The target is a VRR-NUC domain-containing protein from Enterocloster.

Target sequence: MKIDYKRYSSYEQAVDGVQKQFPGLTRTEAARKLYDAVPLERTLQDRIMKWIKQEYPQAFVWKATAGAYSRCGIPDICCIVDGQFYGFEVKRPFWGKASKVQIKTMEQIRAAGGVAGLVSYPEDVKRMIMEGSKVIR

Starting minibinder: GPDDDDDDDDDDDADDYERRYKIFRGLYRQFRRAFEEQRPSGVDSSTFYRSFYIYLRFIGANYSEFGDVADFFFPDDFFLRRR

Predicted complex (target, then binder):
């Protein structure tokens, strides 16, 4: 009964997969079922925060909060590990897109020598931290 | 004369400084709260300011906007140290 949305690399593959798992659904119904199965952005943020604290107990990690701060496009989750800064912008898979301001801010973080990118899952975060640690070498 | 728009710019600059100050204070307070929540005992103020400096450096777009404002939030001798 669970939808394993994490296994799909695209929206179309995911909807196809849902229809195969639930063959009585129309494509529109499968798309809605997929949409309801994927967690909201806040839930994805909380899972990533918990994962970072568990896997990198030496990390200094915090969430950006609302206000004038959010208008600057600062990433949702900020993390410092071994002197390297990581900015993670959390988006729902398939539908989530970075705003123009968020893209510009991520580019500026990278230009300053930091690591920034869009993430939906802890696996995305792990990949970015592992690649960032290689640059230090 | 060359003057009328310059007077308006001065007033706009003061309002812009206050806006940037409020944003920077928000960043500082969020970082300080997070640092205090995660800090094991014994972490000193030098570590706090170095960590905050790292954070500001890597949020790039906003650091250059806050340069003159940032001086209010660091110890007077922090930026005088040689690298």
């Amino acid at each position: 009964m669970k939808i394993d949305y994490k296994r799909y690399s695209s929206y179309e593959q995911a909807v196809d997969g849902v229809q195969k798992q639930f063959p009585g659904l129309t494509r529109t119904e499968a798309a809605r079922k997929l949409y309801d199965a994927v967690p909201l952005e806040r839930t994805l943020q909380d899972r990533i925060m918990k994962w970072i604290k568990q896997e990198y107990p030496q990390a200094f990690v915090w969430k950006a909060t609302a206000g004038a701060y959010s208008r600057c496009g600062i990433p949702d989750i900020c993390c410092i590990v071994d002197g390297q800064f990581y900015g993670f912008e959390v988006k729902r898979p398939f539908w989530g897109k970075a705003s123009k301001v968020q893209i510009k801010t991520m580019e500026q973080i990278r230009a300053a020598g930091g690591v920034a990118g869009l993430v939906s899952y802890p696996e995305d975060v792990k990949r970015m931290i592992m690649e960032g640690s290689k640059v230090i070498r | 004369g060359p003057d009328d728009d310059d007077d308006d710019d001065d007033d706009d600059d003061a309002d812009d400084y206050e806006r940037r100050y409020k944003i920077f204070r928000g960043l500082y307070r969020q970082f300080r709260r997070a640092f205090e929540e995660q800090r094991p005992s014994g972490v000193d103020s030098s570590t706090f300011y170095r960590s905050f400096y790292i954070y500001l450096r890597f949020i790039g777009a906003n650091y250059s906007e806050f340069g003159d404002v940032a001086d209010f939030f660091f110890p007077d001798d922090f930026f005088l140290r040689r690298r």

All structures and binding changes here are computed by a model that scores predicted interfaces; none is measured.

Q: What does R57V, in the binder's second helix, do?

A: Predicted affinity decreases. A long, charged side chain becomes short and nonpolar, but neither version is placed reliably on the target, so no contact explains the drop. The starting design remains the reference, the best design so far, on which each candidate is built.

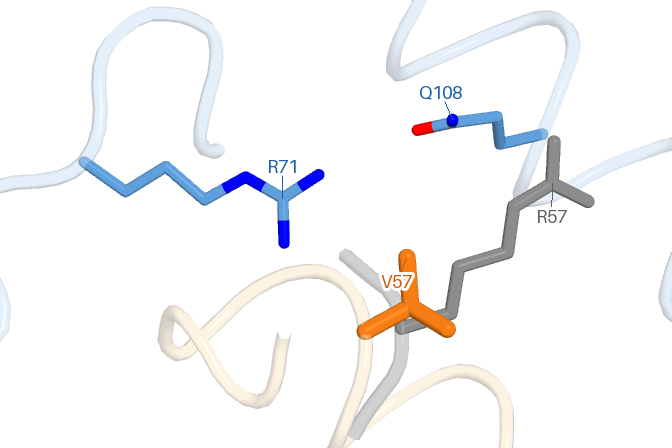
R57V near target R71 and Q108, with the old binder overlaid on the new pose, the old side chain gray, the new one orange and target residues blue. Throughout, dashed lines are the polar contacts of just the one model drawn; the text goes by what most predictions agree on, which may be fewer bonds.

Q: What about L27Y and F35Y in the first helix, with F58D in the second?

A: This candidate scores below the reference and is dropped. Two hydroxyls and a carboxylate make three hydrophobic positions more polar. That could make them costlier to bury, though the binding geometry remains uncertain.

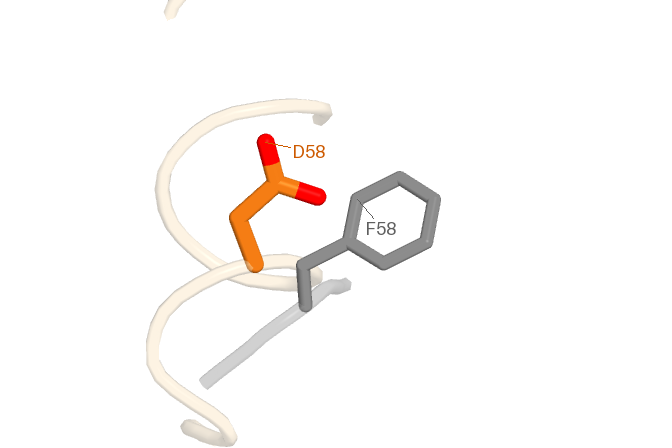
F58D, with the old binder overlaid on the new pose and no target residue near enough to draw.

Q: How do A34G, F35Y and F58T fare together?

A: They are inferior by the score and are not kept. Glycine tends to loosen a helix, tyrosine adds a polar group, and threonine gives up an aromatic ring. Without a dependable pose, none can be singled out.

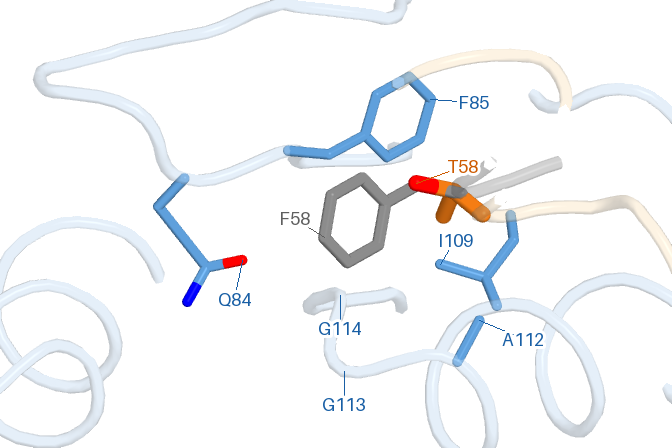
F58T beside target F85, I109 and A112.

Q: What follows from F31S, F58Y and I59E?

A: Predicted affinity falls, and the reference stays. Both binder helices lose hydrophobic character, which might hurt the fold or an interface. The model still settles on no binding mode.

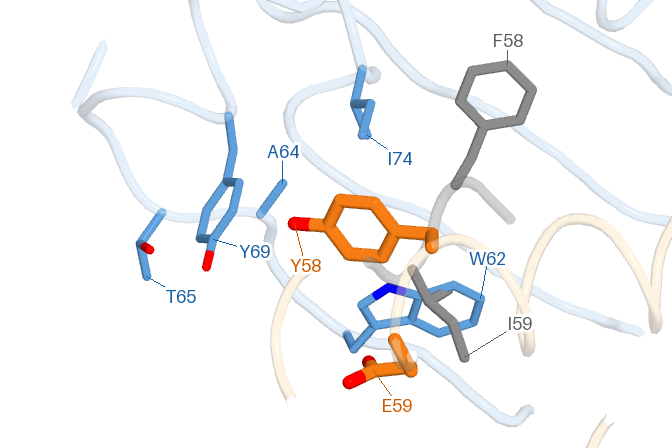
F58Y and I59E near target W62, Y69 and I74, with the old binder overlaid on the new pose.

Q: What happens with A61Y alone?

A: The score is essentially unchanged, and the substitution is not adopted. A large ring replaces a methyl group in the second helix, but with both versions uncertainly placed, this says little about the room available there.

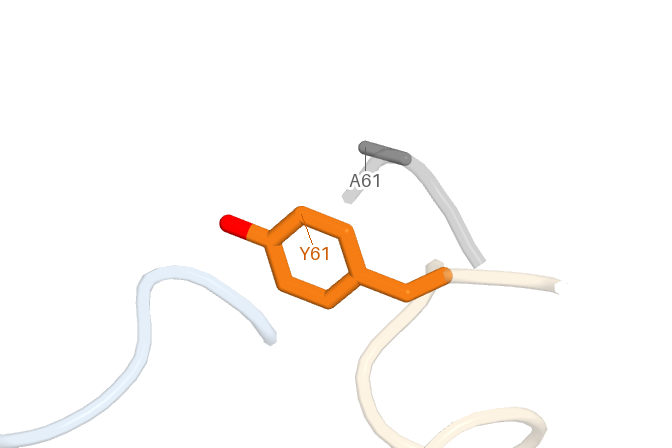
A61Y, with the old binder overlaid on the new pose and no target residue within drawing range.

Q: And Y55H, in the same helix?

A: It scores below the reference, so tyrosine stays. Histidine's smaller, more polar ring may offer less packing surface, although there are no trustworthy contacts to confirm this.

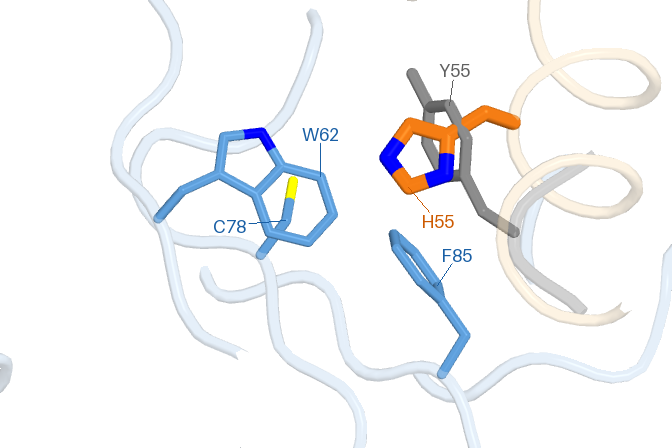
Y55H near target W62, C78 and F85, with the old binder overlaid on the new pose.

Q: How does the combination of I23V, Q38I and I54M compare?

A: It is inferior by the score and is set aside. The first helix loses a little bulk and a hydrogen-bonding amide, while the second gains a flexible methionine. The placement is again too doubtful to reveal a cause.

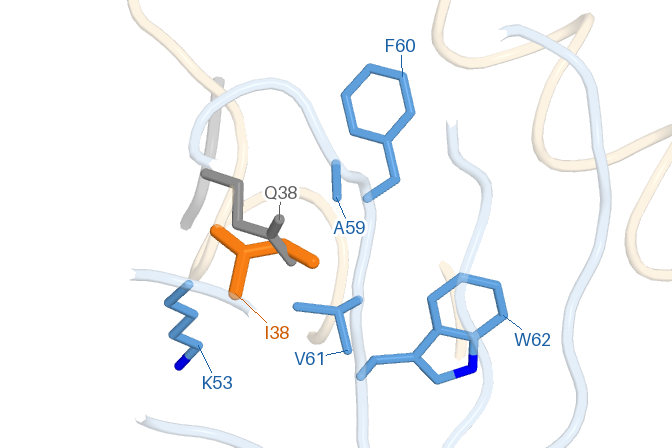
Q38I beside target K53, F60, V61 and W62.

Q: What do A34V, S51A and N62I do together?

A: Predicted affinity increases greatly, and the binder now takes a well-defined pose. In its first helix, V34 rests against target F60 and W62. In its second, A51 meets target F60 and I80, while I62 lies against T105 and I109 of a target helix.

All three substitutions add hydrophobic character, which plausibly suits these largely nonpolar partners: burying a serine or asparagine there could leave polar groups unsatisfied. Their separate contributions are unknown. All three are carried forward in the new reference.

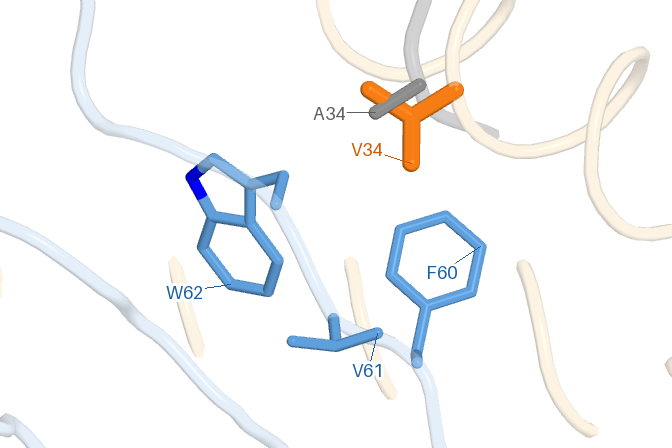
A34V beside target F60, V61 and W62.

Q: What is the effect of F35L, A61F and F66W?

A: The candidate scores far below the reference and is discarded. Binder F35 lies firmly against target F60, whereas leucine only grazes it. Binder F61 makes fuller contact with target A112 than alanine does, W66 keeps the loop's contact with target Y69, and binder Y55 gains one with target F85.

Added contacts evidently do not guarantee a better score. Losing the aromatic pairing with target F60 may be the cost, but the two larger rings could also contribute.

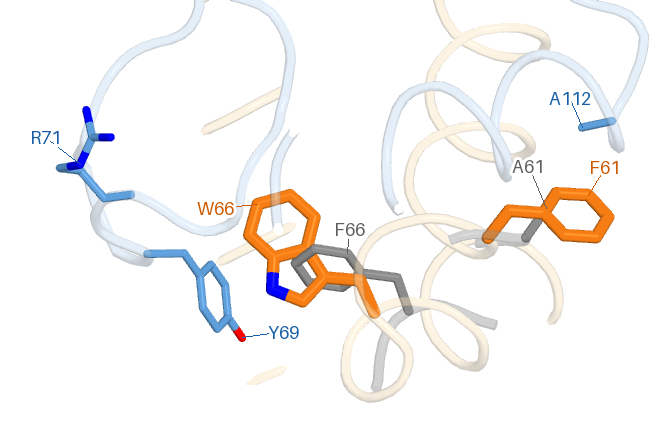
A61F and F66W with target Y69, R71 and A112.

Q: What does S64P, in the loop after the second helix, change?

A: Predicted affinity rises sharply, and this candidate becomes the reference. Neither serine nor proline touches the target consistently, so direct contacts do not explain the gain. Proline restricts the backbone and may steady the loop carrying binder Y63 and F66, which meet the target's loop around Y69 and R71.

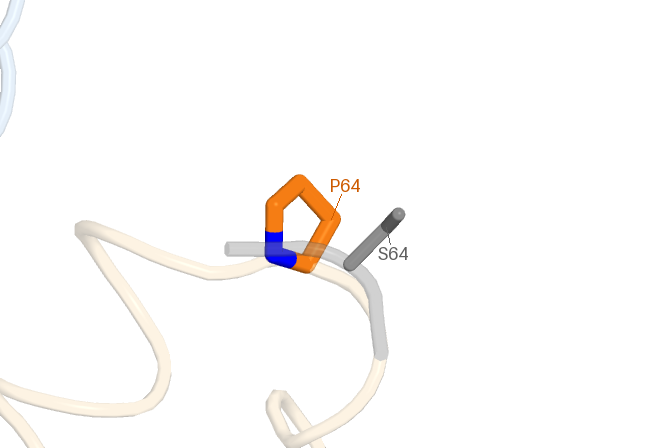
S64P, with no target residue close enough to draw.

Q: How do L27Y, I54R and A61N perform?

A: They are far inferior by the score and are not retained. Binder I54 sits against target I80, G83 and F85. Arginine touches only G83, hydrogen-bonding to its backbone. Binder Y27 keeps leucine's contact with target Y69, and N61 presses on target A112 where alanine only brushes it and Q108.

Elsewhere, binder A51 and Y55 gain contacts with target I80 and F85, respectively. However, binder F58 leaves target I109, and binder R57 and Y63 lose their hydrogen bonds to the target backbone. A charge on this hydrophobic patch may unsettle the wider interface, though I54R is not tested alone.

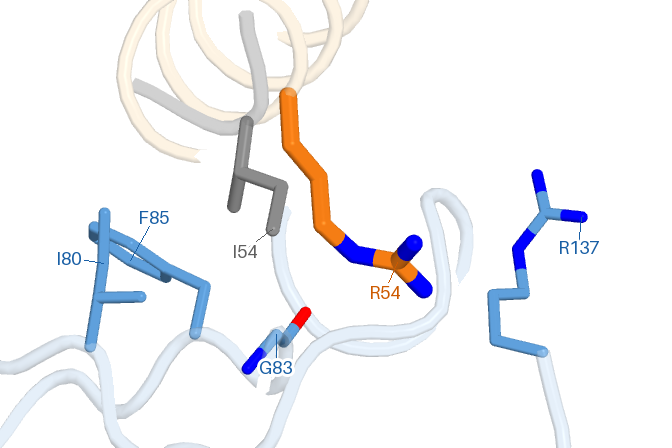
I54R with target I80, G83, F85 and R137.

Q: What about D5E, near the binder's N-terminus?

A: Predicted affinity holds about level, and the reference stays. The charge is conserved, and neither side chain has a lasting contact with the target, which fits the neutral result.

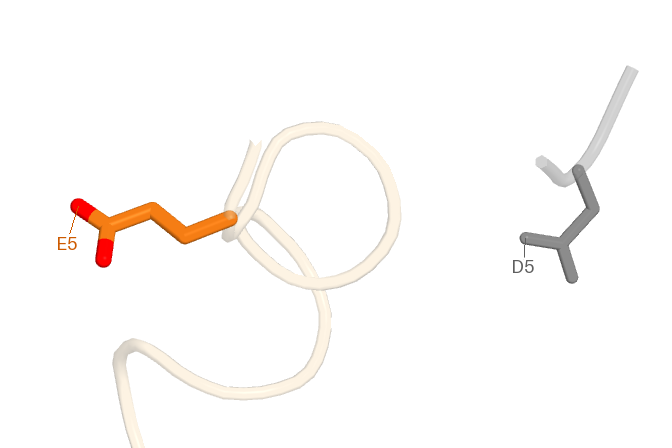
D5E, with the old binder overlaid on the new pose and no target residue near enough to show.

Q: Where do K22Y, P40V and R57Y leave the design?

A: It scores below the reference, so none is kept. Binder P40, in the loop between the helices, rests on target Q58 and F60. Valine loses both contacts, and neighbouring binder S41 loses its packing and backbone hydrogen bond with target P57. Binder Y22 also gives up lysine's faint contact with target Y69.

Binder Y57 preserves arginine's hydrogen bond to the backbone of target A112 and adds packing there. The released loop, perhaps shaped by its proline, is therefore the likelier explanation.

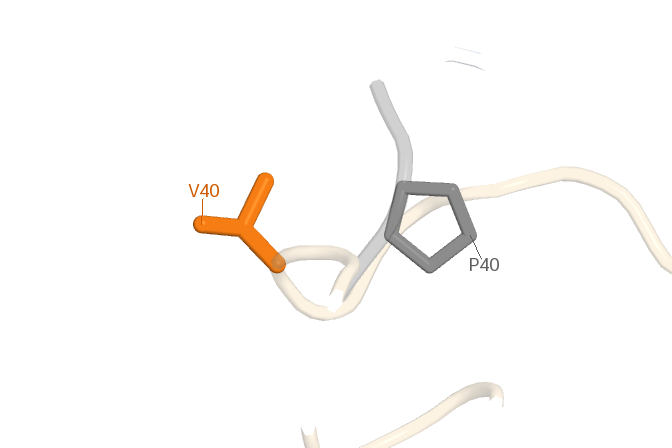
P40V, with the old binder overlaid on the new pose and no target residue close enough to appear.

Q: What comes of Y55D, F58M and Y63L?

A: Predicted affinity drops steeply, and the candidate is rejected. The pose becomes unreliable once these three rings are gone. In the reference, binder Y55 lies on target W62, and binder F58 nestles among target F85, I109, A112, G113 and G114. Binder Y63 contacts target R71 and I74 and hydrogen-bonds to the R71 backbone.

Aspartate brings charge to a nonpolar contact, methionine lacks a rigid flat face, and leucine has no hydroxyl. Any or all could matter.

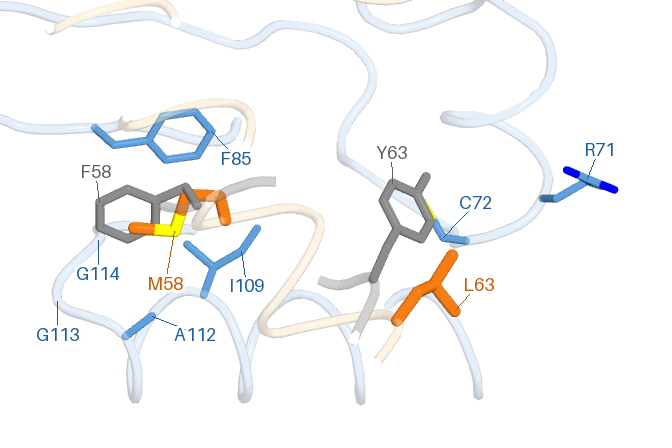
F58M and Y63L with target R71, F85, I109 and A112.

Q: What is the result of G26A, F48W and F58L?

A: The candidate is far inferior by the score, and the reference stands. Here too the model can no longer place the binder with confidence. In the reference, binder G26 just reaches target Y69 and binder F48 leans on target F60, so larger residues might crowd either spot. Leucine may also fill the site around target F85 and I109 less well than binder F58 does. Hydrophobicity alone seems insufficient without the matching shape.

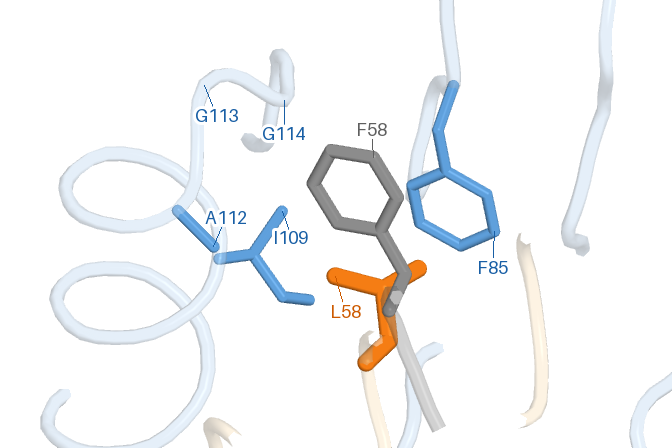
F58L with target F85, I109, A112, G113 and G114.

Q: How does D9A, in the acidic N-terminal stretch, fare?

A: It scores about the same as the reference and is not adopted. Neither residue engages the target steadily. Binder V34 picks up a contact with target F60, without an evident benefit.

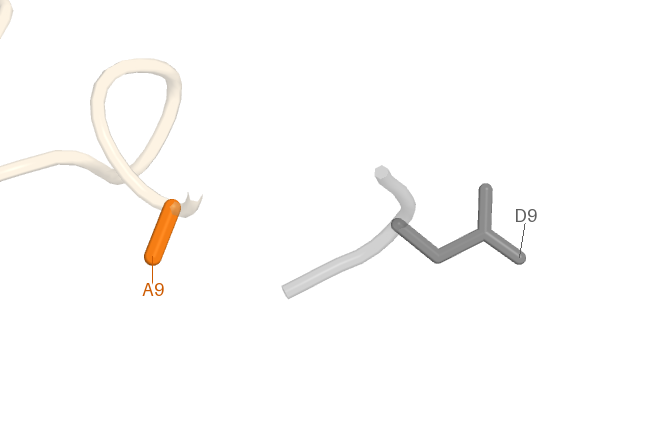
D9A, with the old binder overlaid on the new pose and no target residue within drawing distance.

The best design overall carries A34V, S51A, N62I and S64P. It scores far above the start, and its interface is predicted with confidence.

Final sequence: GPDDDDDDDDDDDADDYERRYKIFRGLYRQFRRVFEEQRPSGVDSSTFYRAFYIYLRFIGAIYPEFGDVADFFFPDDFFLRRR

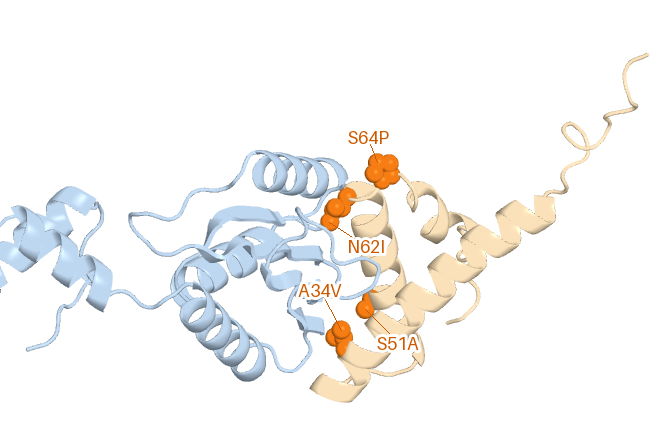
The whole final complex, with the target pale blue, the binder pale orange and side chains that differ from the start as orange spheres.

For this target, the predictions favor broad hydrophobic coverage of the strand residues F60, W62, I80 and F85. Binder F31, V34, F35, V43, F48, A51, I54 and Y55 supply it, mixing aromatic rings with aliphatic side chains. Binder F58 and I62 extend that coverage to the target helix around I109. Phenylalanine looks preferable at binder position 58, although every replacement comes with other substitutions.

Around this core, binder Q38, S41, R57 and Y63 hydrogen-bond to the backbone of target V61, P57, A112 and R71, respectively, and binder L27 and F66 contact target Y69. The predictions favor keeping these hydrogen-bonding groups and nonpolar contacts, along with proline at binder positions 40 and 64. The evidence is clearest for 64, whose substitution is tested alone.

The modelled results argue against adding charge at binder positions 54, 55 or 58, shrinking the interface's aromatic rings, or assuming that extra bulk helps. The two substitutions tried in the acidic N-terminal stretch make little predicted difference.